The target is a 4-vinyl reductase 4VR domain-containing protein from Chloroflexota.

Target sequence: MSTTINEQQIRDLIQSHSVLLARDGLATLYENIFKMAGFGLGGILYNAGKKAGEQGVAILQNELGLSGEDLLRAALIGFNHSGWGQAELERTDGTLRVHVYNSALAGTMQSKKPVCHPIAGYMAGFLEAALGRSVKVRETACVASGSDHCIFEVD

Starting minibinder sequence: SKKLRKRAKKFLKELKKVLEEHGFDDVAEELEDEDEREIMIKFLVKNGEKGFAAIDALMAEIKEGGKDEFSNNDVLLKILAIQATLDAEAAAQ

Modelled complex:
Amino acid sequence: MSTTINEQQIRDLIQSHSVLLARDGLATLYENIFKMAGFGLGGILYNAGKKAGEQGVAILQNELGLSGEDLLRAALIGFNHSGWGQAELERTDGTLRVHVYNSALAGTMQSKKPVCHPIAGYMAGFLEAALGRSVKVRETACVASGSDHCIFEVD
Amino acid sequence: SKKLRKRAKKFLKELKKVLEEHGFDDVAEELEDEDEREIMIKFLVKNGEKGFAAIDALMAEIKEGGKDEFSNNDVLLKILAIQATLDAEAAAQ
């Protein structure tokens, strides 16, 4: 029984579709990629994340039969068990914000602007499928830019 | 030079317009960001006529093929590849 949302099911599904990377290794890889700065890099990283988010929805829908709010809750559970950070949703005045603590990408970087492009893209890709509409996600506060945690606004 | 920067700024306004007219609004929006635009200005100033010519060729491709041949991501990759190629050539001289 209990097949609508099960954290162990989400964890097992993440393991079957993922590889493990050390957080320091991921952060170093990302920082080195980001040093290859040029116009369009952020957009490319966002779009790569967006494709991953679309694939994540497909996995949850196909393997667990989830839709609507159950899909969104499962995505949050999956993110929080993935090692990318700890996400909390905020729904205020018709606005959706995602608070991400301990970001695997931003914690060792310093930048004038937000840097968590793949995470923003992932959220956009996932939310487009879950909500059935075009979605853009903007990181409006970033640890790399001096904030105490990262904040993403869903448009 | 100051004249070359002014030319680059005017040129990027043209690029943004071409992108918008052919459905590449996401790429055009990146050029609205001051820091991203400055990266392109510096690229154009550094590479001079080669830089302008490479982006002109891209604009011609965009006008000809549009969204039928390219995604926003394809255009971003093309611009990034142009930057990498010309900057590598400049370093090798």

All structures here come from a model and all outcomes from scoring them, so the effects on binding are predicted rather than measured.

What does L76V/L80H do to the starting binder? The mutant is inferior by the score. Both changes lie in helix 5, where the leucines cover target G38, G43 and I44. The shorter V76 trades G43 for G40, H80 loses I44, and binder Q83 stops packing against target G38 and F39. Thinner nonpolar coverage is a plausible cause.

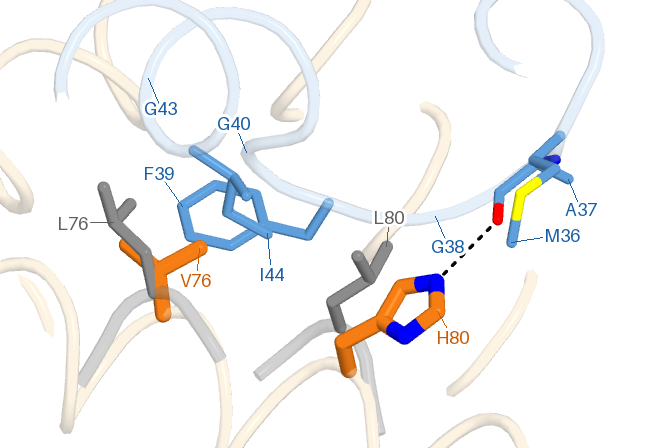
L76V/L80H near target G38, G43 and I44, with old side chains in gray, new ones in orange and target residues in blue. Only one of the repeated predictions is pictured each time, with dashes for its possible hydrogen bonds; a bond that most other predictions lack is treated as absent in the text.

How does D35N/N73G fare? It is computed to be unfavorable, and the model cannot place the binder with confidence. Binder D35 originally rests against target K113, while binder N73 hydrogen-bonds to target N47. Removing a negative charge beside a lysine could matter, as could putting flexible glycine in a helix.

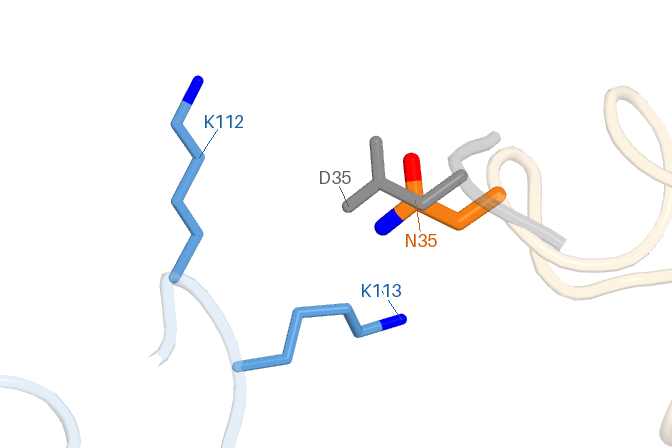
D35N with target K112 and K113.

And E30I/Q83A? The score is essentially unchanged. Binder E30 and Q83 each give up a hydrogen bond to the target backbone, at G43 and F39 respectively, and A83 makes no lasting contact. However, I30 lies against target F39 and G40, and binder L76 now reaches F39, so new packing may offset the losses.

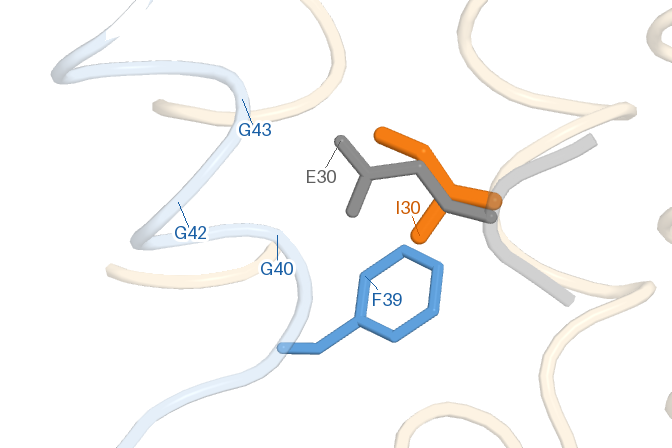
E30I with target F39, G40 and G43.

What follows from E29Q/E36R? This pair is inferior by the score. The salt bridge from binder E29 to target K136 becomes a neutral hydrogen bond. Binder R36 still touches target F39 and adds G42, but lacks the glutamate's bridge to K113. Both changes remove acids facing lysines, which probably costs electrostatic attraction.

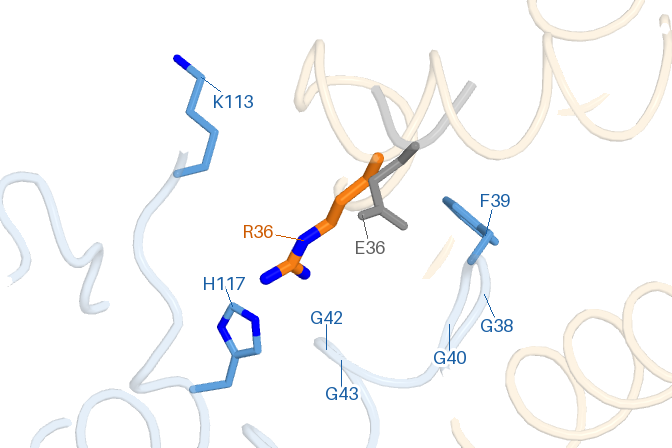
E36R with target F39, G42 and K113.

What is the effect of E64A/A84K? It is computed to be favorable, and the mutant becomes the current lead. Binder position 64, in helix 4, has no steady contact before or after. In helix 5, K84 reaches where alanine could not, hydrogen-bonding to the backbone of target M36 and A37. A lysine amine suits backbone carbonyls near a helix end, making this the likelier source of the gain.

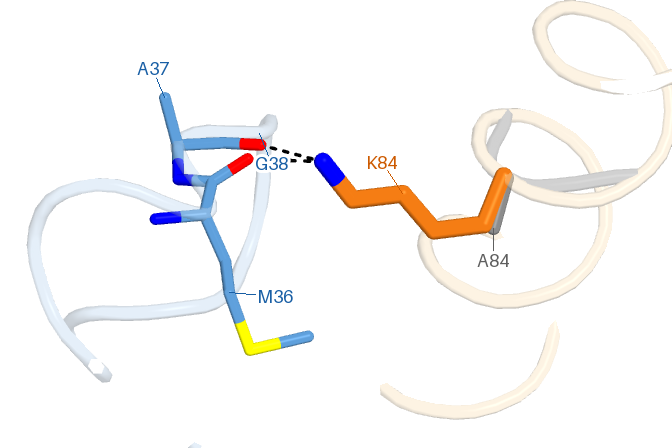
A84K with target M36, A37 and G38.

With those changes carried forward, how does M40E/L80V compare? It is far inferior by the score. Binder E40 still touches target F39, but sets a charge against the ring where methionine offered a nonpolar surface. V80 only grazes the target, whereas leucine packed against G38 and I44. Binder E30 and L31 also lose F39, suggesting a wider disturbance of the packing.

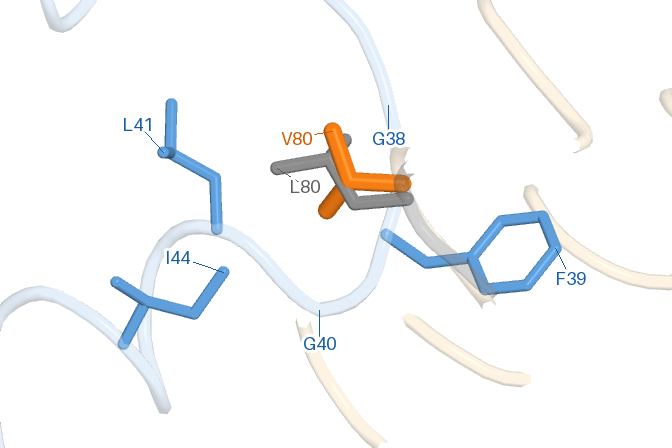
L80V with target G38, F39, L41 and I44.

Where does E36D/L76K land? It is computed to be unfavorable against the current lead. Binder D36 retains the contact with target F39, and K76 adds G40 to the leucine's G43 and I44. Elsewhere, binder D26 loses its salt bridge to target K136 and binder L80 slips off I44. A charge on this nonpolar patch may shift the fit.

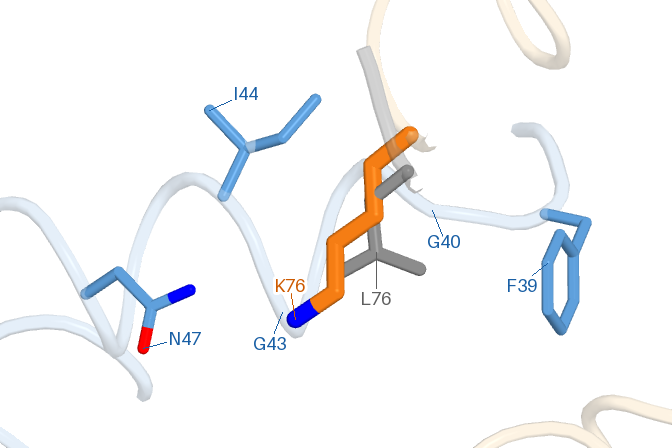
L76K with target G40, G43 and I44.

What about E36M/N73T? The score rates it inferior. Binder M36 touches target F39, as the glutamate did. Binder T73 keeps the hydrogen bond to target N47 but not the packing, and binder L80 again loses I44. The β-branched threonine may sit less well in helix 5, though the methionine could also contribute.

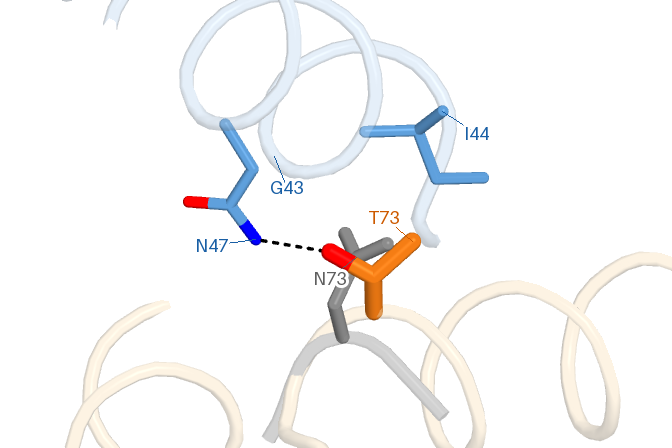
N73T with target G43, I44 and N47.

How does the binder respond to L31R/L76V? The result is computed to be strongly unfavorable, with no reliable binding arrangement. In the current lead, binder L31 in helix 2 helps enclose target F39, and L76 covers target G43 and I44. L76V still allowed a defined complex earlier, so suspicion falls on the charged arginine in the nonpolar lining around F39.

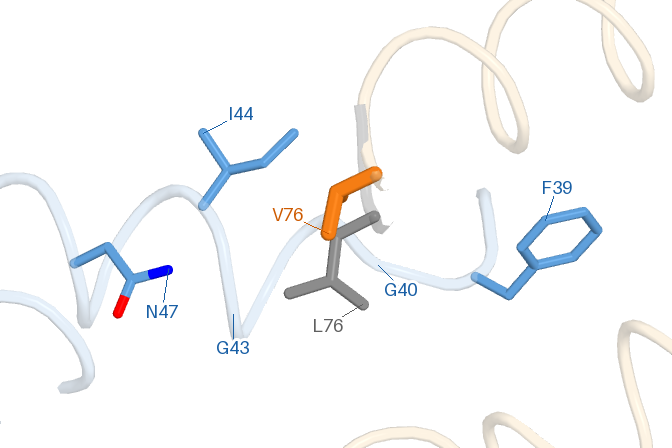
L76V with target G40, G43 and I44.

What comes of L76Y/L80R? The mutant scores about level with the current lead, which stays. Binder Y76 extends its coverage to target F39 and G40. Binder R80 leaves target I44 but hydrogen-bonds to the backbone of A37, G38 and F39. Binder L77 and Q83 lose packing, so gains and losses appear to cancel.

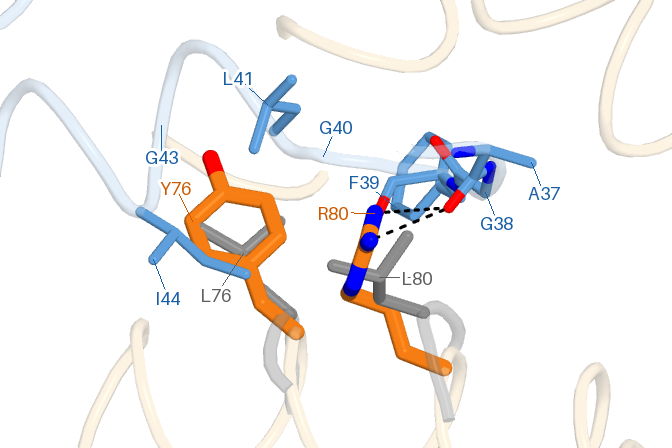
L76Y/L80R with target A37, G38, F39, G40 and I44.

How is D35E/I39L rated? It is computed to be roughly neutral. In helix 3, binder E35 stays against target K113 but lacks the salt bridge that D35 makes in the current lead. Binder L39 covers target G38 and F39 just as isoleucine did. These conservative changes preserve charge and nonpolar bulk, which may explain the tolerance.

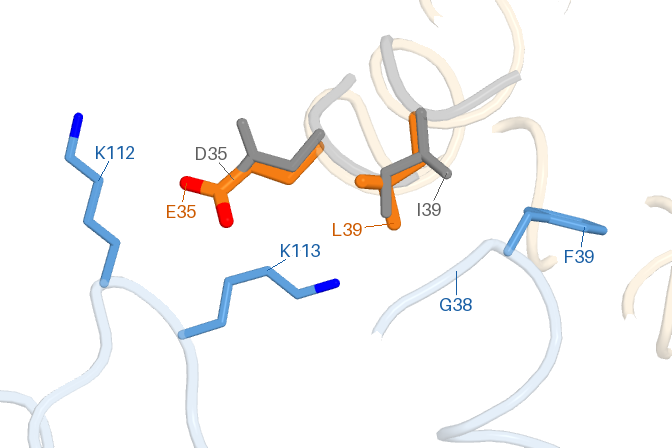
D35E/I39L with target G38, F39 and K113.

What happens with E36D/L80F? The mutant is superior by the score and takes over as the current lead. Binder D36 keeps touching target F39. Binder F80 retains the leucine's contacts with target G38 and I44 and adds L41, while binder E30 hydrogen-bonds to the G43 backbone. The broad ring plausibly fills this nonpolar patch better, although it is not tested alone.

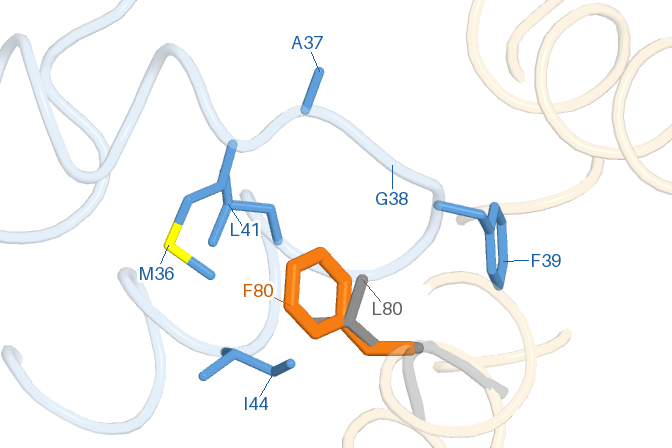
L80F with target G38, L41 and I44.

On this new background, what does D36E/L76Y do? The score hardly moves. Binder position 36 touches target F39 with either acid, Y76 adds target G40, and binder E30 loses its bond to G43. That glutamate can return without evident cost hints that F80 supplied most of the previous gain.

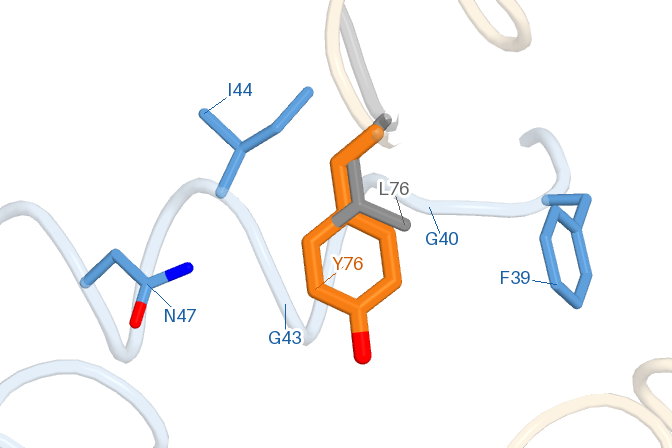
L76Y with target G40, G43 and I44.

How do things stand with F80K/K84Y? It is computed to be highly unfavorable. Binder K80 merely brushes the target where the ring packed against G38, L41 and I44. Binder Y84 bonds to the backbone of target A37 but loses M36. Both positions seem less well anchored. Charge at 80 is not a sufficient explanation, since arginine was tolerated there alongside Y76.

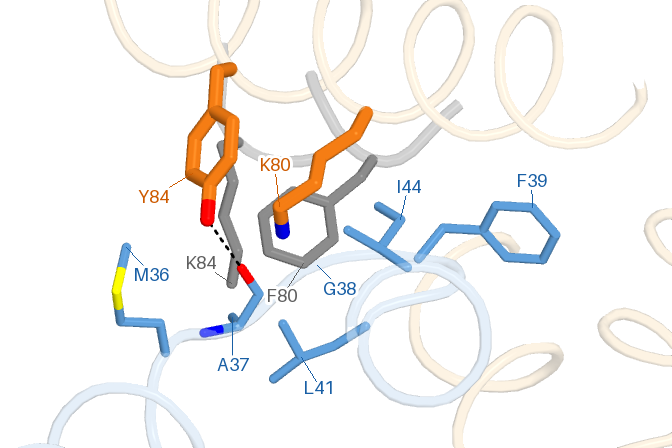
F80K/K84Y with target M36, A37, G38, L41 and I44.

And L76Y/L77I? It is about even with the current lead by the score. Binder I77 holds the leucine's contact with target I44, Y76 spreads onto target F39 and G40, and binder E30 loses its bond to G43. Once again, tyrosine's wider coverage comes with no predicted advantage.

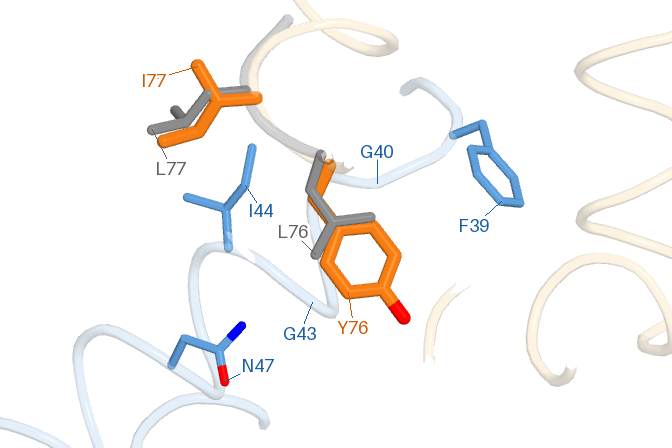
L76Y/L77I with target F39, G40, G43 and I44.

What results from L15F/D36E? No real difference is computed. Binder position 15, in helix 1, has no steady target contact with either side chain. Binder E36 keeps target F39 and gains a hydrogen bond to the G40 backbone, as binder E30 loses its own to G43. Either acid seems acceptable at 36.

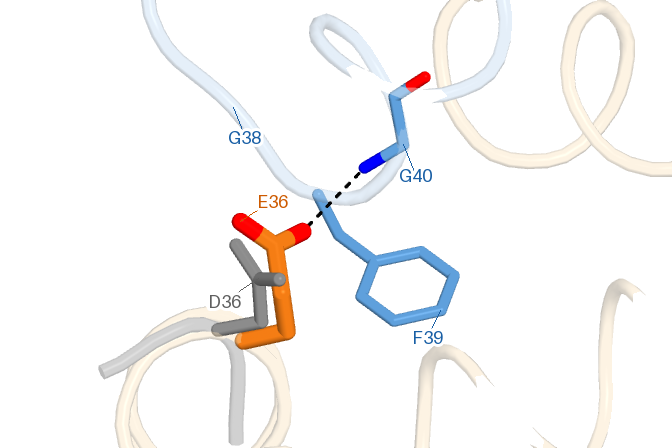
D36E with target G38, F39 and G40.

How does D33E/I79Y perform? By the score, it is markedly inferior. In the binder loop before helix 3, the longer E33 loses the aspartate's salt bridge to target K113. Binder Y79 still packs against target F39, so the contacts show no loss there, though its larger, more polar side chain may crowd the ring. Either change could be responsible.

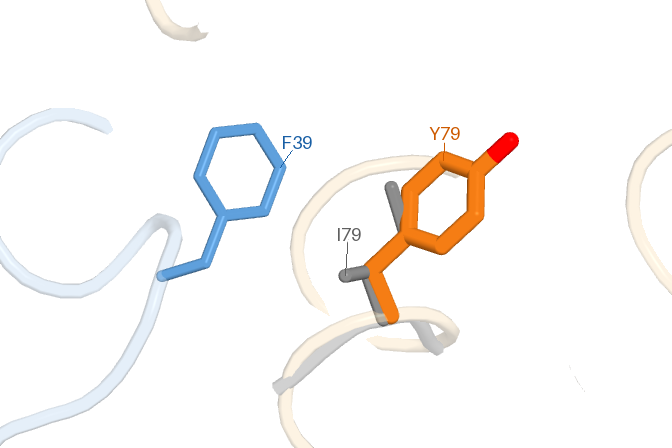
I79Y with target F39.

What is the outcome of A60K/K84A? It is computed to be unfavorable. Binder position 60, in helix 4, makes no steady target contact either way, while A84 gives up the hydrogen bonds to the backbone of target M36 and A37. This mirrors the earlier gain with A84K and supports a role for the lysine.

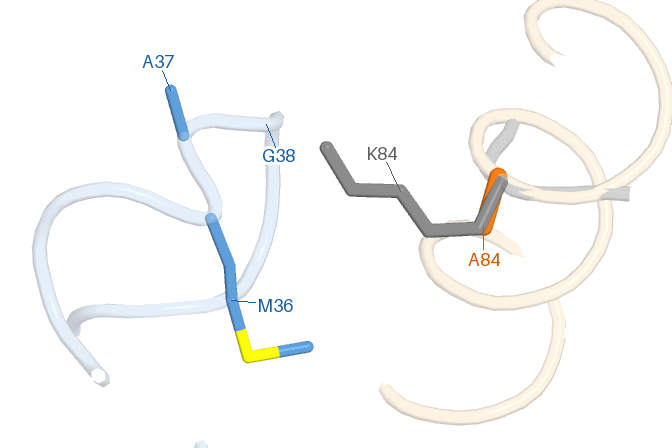
K84A with target M36, A37 and G38.

Which design is best overall? It carries E36D/E64A/L80F/A84K, is far superior to the start by the score, and has a confidently predicted interface.

Final sequence: SKKLRKRAKKFLKELKKVLEEHGFDDVAEELEDEDDREIMIKFLVKNGEKGFAAIDALMAEIKAGGKDEFSNNDVLLKIFAIQKTLDAEAAAQ

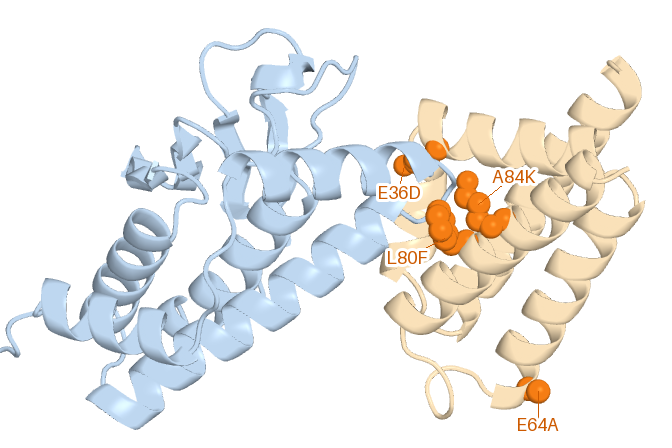
The final complex, with the target in pale blue, the binder in pale orange and side chains that differ from the start as orange spheres.

What does this target want from a binder? The predictions favor a largely nonpolar enclosure for target F39, lined by binder V27, L31, I39, M40 and I79. Next to it, they favor phenylalanine at binder 80 over target G38, L41 and I44, with leucine or tyrosine at 76 and leucine or isoleucine at 77.

Around that core, the preferred polar groups are binder K84 for the backbone of target M36 and A37, and binder N73 for target N47. Acids face the target's lysines, with binder D26 and E29 at K136 and binder D33 and D35 at K113. Either acid serves at binder 36.

The predictions argue against charges at binder 31, 40 or 76, valine at 76, valine, histidine or lysine at 80, D33E together with I79Y, and giving up N73, K84 or the acids facing the lysines. Because every change was tested in a pair, these single-position preferences remain inferences.